# A Helical Minibinder Against a DUF4265 Protein

An arginine projected from one of the target's helices, facing the second helix of an 87-residue minibinder. The target was a DUF4265 domain-containing protein from Hyphomicrobiales. Nothing here was measured in an experiment: all structures and binding effects were predicted by computation.

Target sequence: MRVRIDREREERRIPTGWFARASIPAYCISLTLHFSEEERYLIKHSGLGRYVFFRAPIPPDVTDPQRIKQMKAADHGLFFVRDLLGFTRKTLIGVWPDLIAADEADAYIRTKLEELAGQITRAGETTECAVVYEQ

Starting binder: MEEFLRAMARFMRENGLNSRENRELLREMREIDRRYERARDRYLATEDREEERRLDREMDELFERFERKALYYFLQIKLPIMLRQAQ

Predicted complex (target, then binder):
């Protein structure tokens, strides 16, 4: 499985009050996936097509269960599910308001991609799916 | 898309975001999701290469429409509320 992760920083204007707007950084992460024919076959026939990257990163120093629940409800991390075979087009998978959050999301996405490769490998008897990061 | 919509509905409910515009946004996004899921079911079932390519394009267009609305919601509705609550 070949993976391209694109990081972009954009300035976005958001409402801060009635007629007040502020410019904030938006740290965007986009994902492009390329599957071999064997990987595509396994995804289509094994039910893996609904793989989910969803979960906002929670800082490691947050251990209070109630605060963790509140942060999950606030969710400013990954915000979509699409069919995996559709990721052959560059897909925006999340927007974060600061670089630290975006870096944690990037690490989480890479973890989820390694997990997905493992699931594809287990779905195939003779197929070993490895993650190959591009550019 | 279903998980995003569930979280969006919860956030809107918890923050009293029940204007006509917000309800219409959520309704429109749910309709896009339904169309996407129907196209996806046909895409996975078809053996006709021409139909597969047509459905792939349809799914891509529906996803792009959903993505634009999701970005609007996040940047214009959710993020401003989250930033005020953090102060």

That arginine, target R50, formed a salt bridge with binder E37, while the binder's third helix ran across the target's strands. Each candidate carried one or more swaps and was compared with the template, the best design up to that point.

## R40A + L75F

Binder R40, in helix 2, paired with target D83 but also lay against the like-charged R50. Binder L75, in helix 3, touched target R12.

The candidate was predicted to bind far better and became the template. A40 kept contact with target R50, which gained a salt bridge to binder D41. F75 reached target I14, I24, A26 and V95 as well as R12. Relief of charge repulsion and a better-filled hydrophobic patch were both plausible causes, but their shares could not be separated.

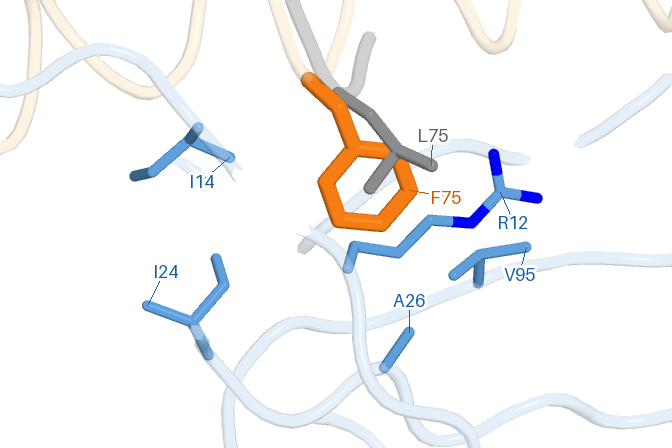
L75F, with the old side chain in gray, the new one in orange, and target R12, I14, I24, A26 and V95 in blue. Dashes in these pictures mark polar contacts in a single prediction; a bond that most other predictions lack is treated as absent in the text.

## M59N

Binder M59, in helix 3, rested against target D83. Predicted binding was essentially unchanged, and the template stayed. The shorter, polar asparagine only grazed target R82 and D83, suggesting that the methionine's contact had contributed little.

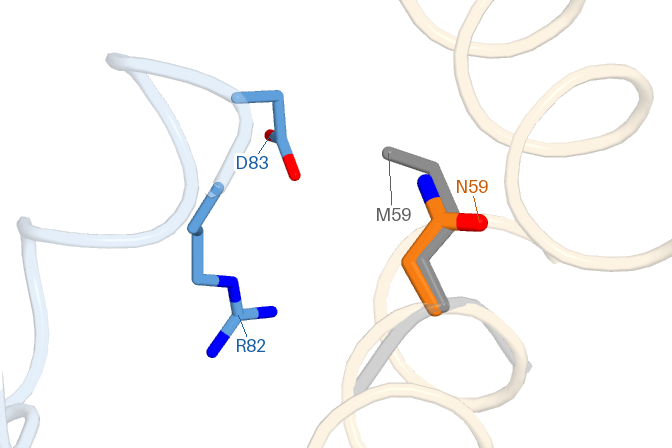
M59N beside target R82 and D83.

## F63L + K78L

In helix 3, binder F63 lay against target F80, R82 and T91, whereas K78 had no lasting partner.

This pair was predicted to bind far worse. L63 retained only target R82, while L78 picked up target H76. Losing the ring's broad contact was the likelier cause, although neither swap was tested alone.

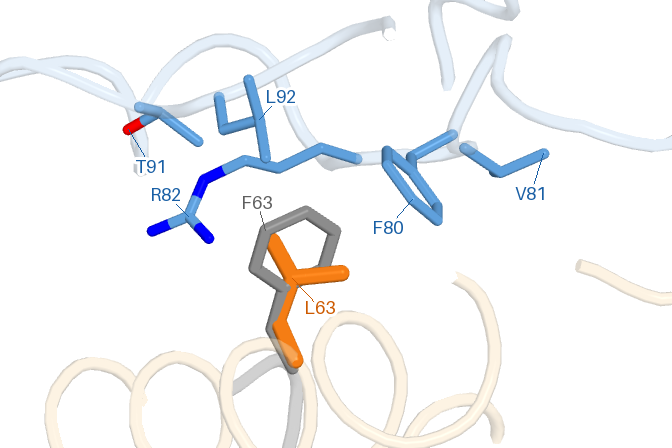
F63L among target F80, V81, R82, T91 and L92.

## F75S

Binder F75 covered the patch formed by target R12, I14, I24, A26 and V95. With serine there, predicted binding was far worse. S75 merely brushed target R12, I14 and P15, presumably being too small and polar to cover this largely hydrophobic surface.

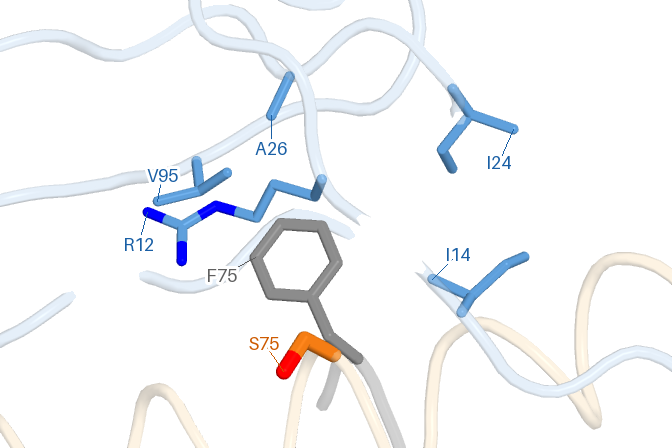
F75S facing target R12, I14, I24, A26 and V95.

## Y36L

Binder Y36, in helix 2, hydrogen-bonded to both the side chain and backbone of target D83. The leucine candidate was predicted to bind worse. L36 made a backbone hydrogen bond to target Y51, but its side chain had no hydroxyl to offer D83, which probably explained the loss.

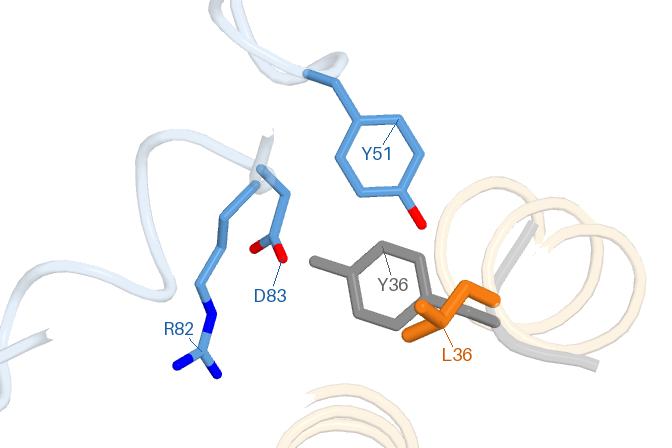
Y36L near target Y51, R82 and D83.

## D41L + F75I

Binder D41, in helix 2, held a salt bridge with target R50, and binder F75 occupied the patch around target I14 and I24.

Binding was predicted to be far worse. The candidate could not be placed reliably on the target, so its contacts were unknown. Removing the acid, replacing the flat ring with a smaller branched group, or both could have been responsible.

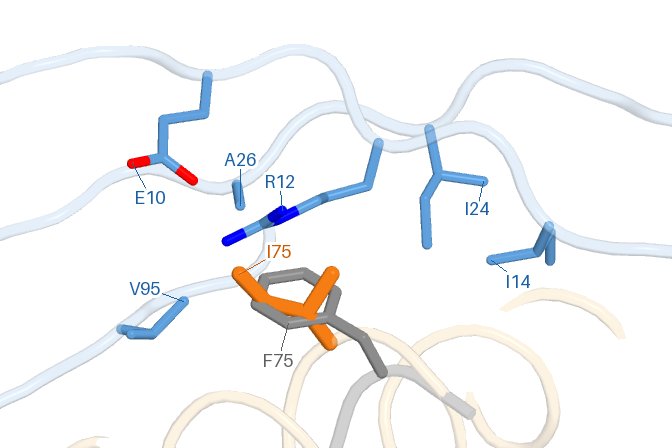
F75I with target E10, R12, I14, I24, A26 and V95.

## E3A + F74V

Binder E3, in helix 1, scarcely reached target R55. Binder F74, in helix 3, lay over target G77, L78 and P97.

Together the swaps gave far worse predicted binding. A3 met target F54, but V74 had no stable contact, and nearby binder L79 lost target I24 and P97. Valine was probably too short to replace the ring, though an effect of E3A could not be excluded.

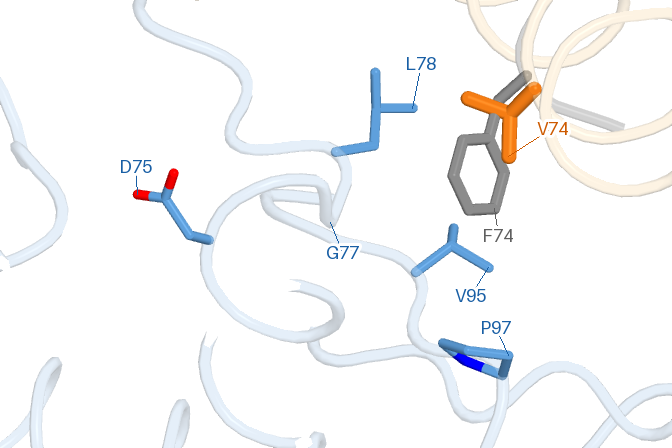
F74V near target D75, G77, L78, V95 and P97.

## E52F

Binder E52, early in helix 3, formed a salt bridge with target K44. The candidate was predicted to bind worse. F52 only skimmed that lysine, and binder Y43 lost its hydrogen bond to target R40. This basic corner apparently suited a carboxylate better than an uncharged ring.

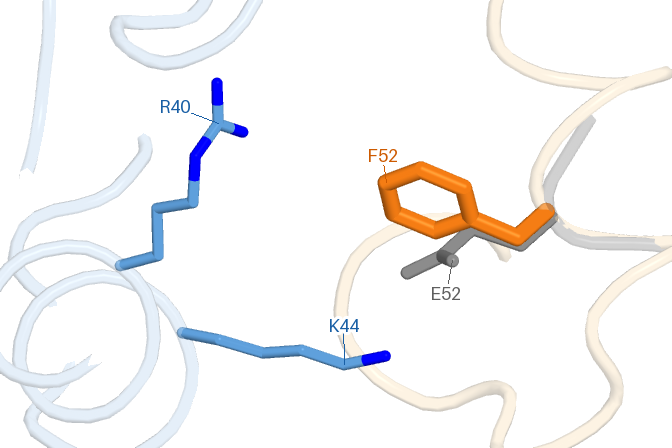
E52F beside target R40 and K44.

## L44Y

Binder L44, in helix 2, touched target K44, G49 and R50. The tyrosine candidate was predicted to bind better and became the template.

Y44 kept those contacts and extended to target D83 and L85, hydrogen-bonding to D83 and to the backbone of L85. Tyrosine probably suited the site because its ring preserved the packing while its hydroxyl reached polar partners that leucine could not use.

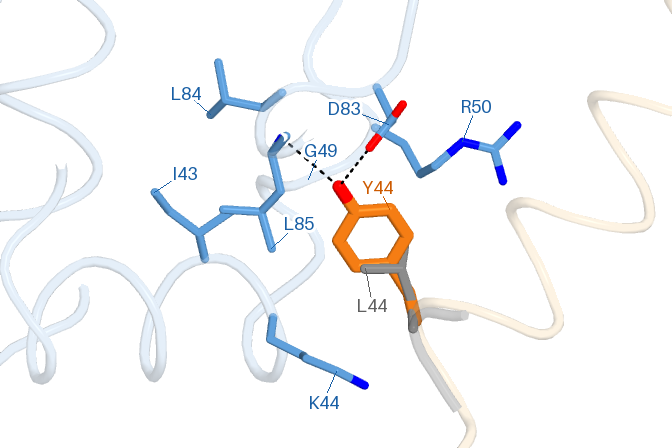
L44Y among target I43, K44, G49, R50, D83, L84 and L85.

## E52R + L71G

Binder E52 now paired with target R40 and K44. Binder L71, in helix 3, nestled against target L78, F80 and V95.

The prediction was for far worse binding, with no dependable arrangement of the complex. Arginine would have brought positive charge to a basic site, while glycine would have removed hydrophobic packing and could have loosened the helix. Either might have accounted for the result.

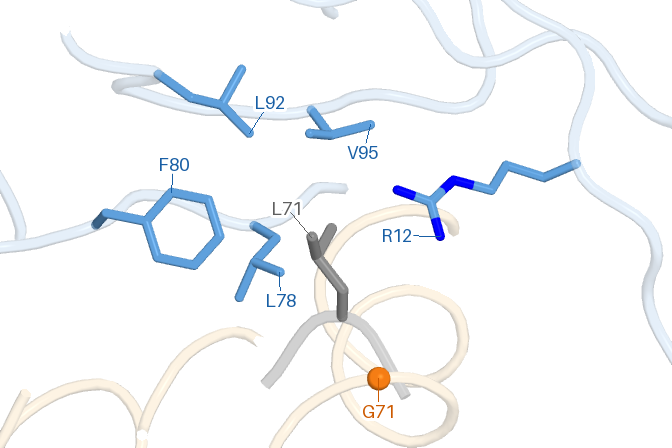
L71G, overlaid on the template's pose, with target R12, L78, F80, L92 and V95.

## Y44W + K78H

Binder Y44 spanned target K44, G49 and R50 and hydrogen-bonded to D83 and L85. Binder K78 made only glancing contact with target D75.

This candidate was predicted to bind worse. W44 added target I43 and kept a hydrogen bond to D83, but lost the one to the L85 backbone. H78 found no steady partner, and binder Y36 lost a hydrogen bond to target D83. The bulkier indole may have disturbed this polar network, although K78H could also have contributed.

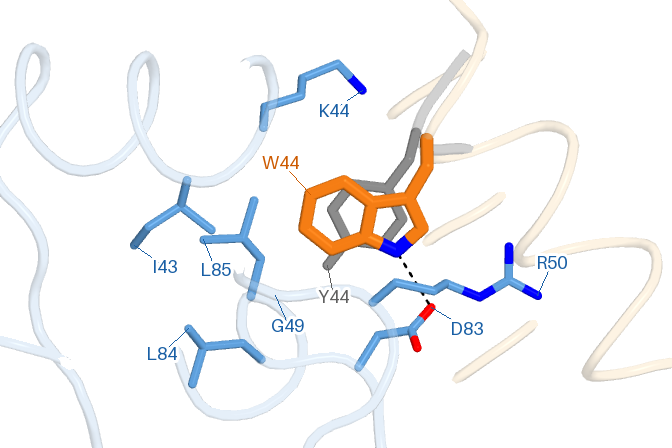
Y44W among target I43, K44, G49, R50, D83, L84 and L85.

## F74Y

The ring of binder F74 contacted target G77, L78 and P97. Adding a hydroxyl left predicted binding about the same, so the template was retained. Y74 still touched target G77 and L78, though both it and binder L79 lost target P97. Keeping an aromatic ring seemed sufficient.

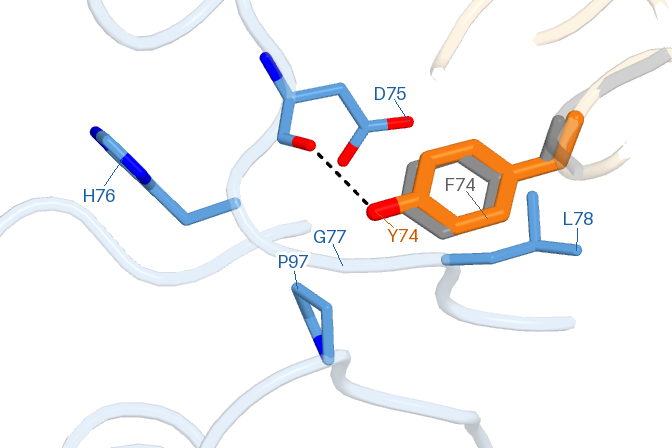
F74Y beside target D75, H76, G77, L78 and P97.

## E67Q

Binder E67, midway along helix 3, sat against target F80 and L92. With glutamine the candidate was predicted to bind better, and it became the template.

Q67 stayed against target F80 and hydrogen-bonded to the L92 backbone. Glutamate had shown such a bond in the starting model, so the bond alone was an incomplete explanation. A neutral amide, able to donate as well as accept, was probably easier to accommodate than a charge among these hydrophobic neighbours.

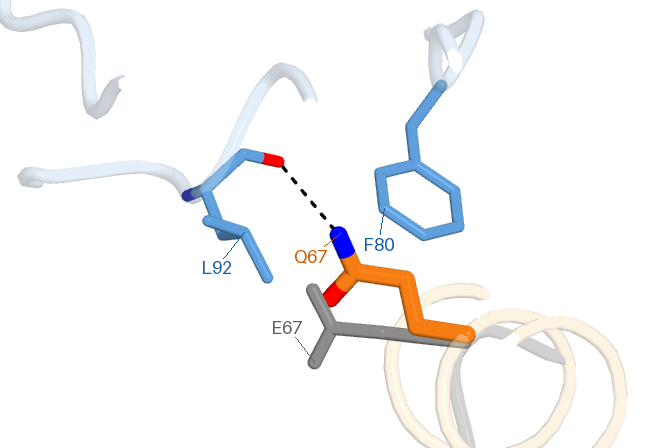
E67Q next to target F80 and L92.

## L71M

Binder L71 touched target L78, F80 and V95. Methionine made no appreciable difference to predicted binding, and leucine was kept. M71 met the same residues, suggesting that the site accepted either hydrophobic chain of this size.

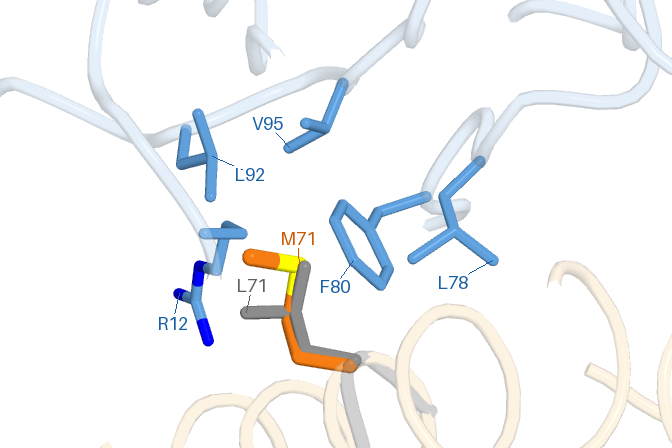
L71M with target R12, L78, F80, L92 and V95.

## F74Y on the Q67 template

In this template, binder F74 contacted target D75 as well as G77, L78 and P97. The tyrosine candidate was again predicted to bind about equally well and was not adopted. Y74 retained only target G77 and L78, implying that the ring's other contacts were dispensable.

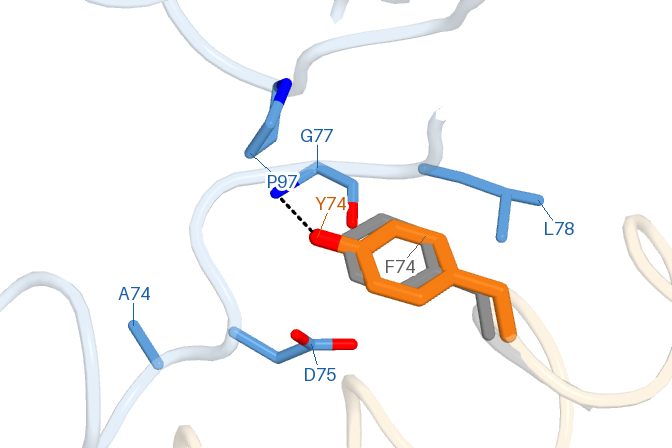
F74Y near target A74, D75, G77, L78 and P97.

## A70V + P80V

In helix 3, binder A70 lightly touched target L78 and F80, and binder P80 rested on target P15.

The double swap was predicted to bind worse. V70 pressed more fully against target L78 and F80, and V80 kept P15, but binder F4 and L71 both lost target L78. The larger side chain at 70 may have displaced these neighbours, or removing proline may have altered the helix's shape.

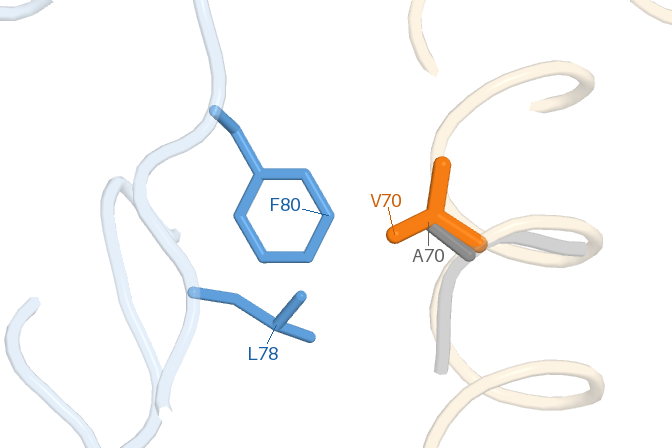
A70V beside target L78 and F80.

## R40A + L44Y + E67Q + L75F

The best design overall carried these four swaps. It was predicted to bind far better than the start, with a confidently modelled interface.

Final binder: MEEFLRAMARFMRENGLNSRENRELLREMREIDRRYERAADRYYATEDREEERRLDREMDELFERFQRKALYYFFQIKLPIMLRQAQ

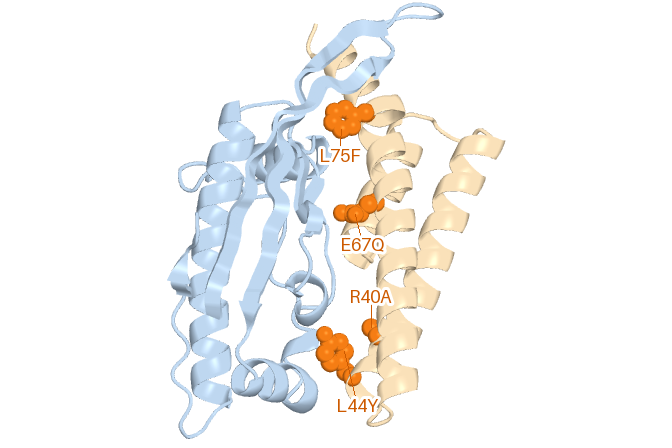
The final complex, with the target in pale blue, the binder in pale orange, and side chains changed from the start as orange spheres.

## What the target wanted from a binder

Along binder helix 3, the predictions favored hydrophobic coverage of the target's strands. The clearest case was phenylalanine at 75, over target I14, I24, A26 and V95. Paired swaps also suggested keeping aromatic rings at 63 and 74. Position 71 accepted leucine or methionine, and 67 did better with a neutral amide than with an acid.

Along binder helix 2, the predictions favored tyrosines at 36 and 44, hydrogen-bonding around target D83. Binder acids matched the surrounding positive charges: E37 and D41 faced target R50, E52 faced K44, and D56 and D60 served the loop bearing R82 and R89. Of these acids, only E52 was tested alone.

The predictions argued against a small polar residue at binder position 75, leucine at 36 and phenylalanine at 52. With less certainty, because the swaps came in pairs, they also discouraged shrinking 63, 71 or 74, enlarging 70, exceeding tyrosine's bulk at 44, and leaving a positive charge at 40 beside target R50.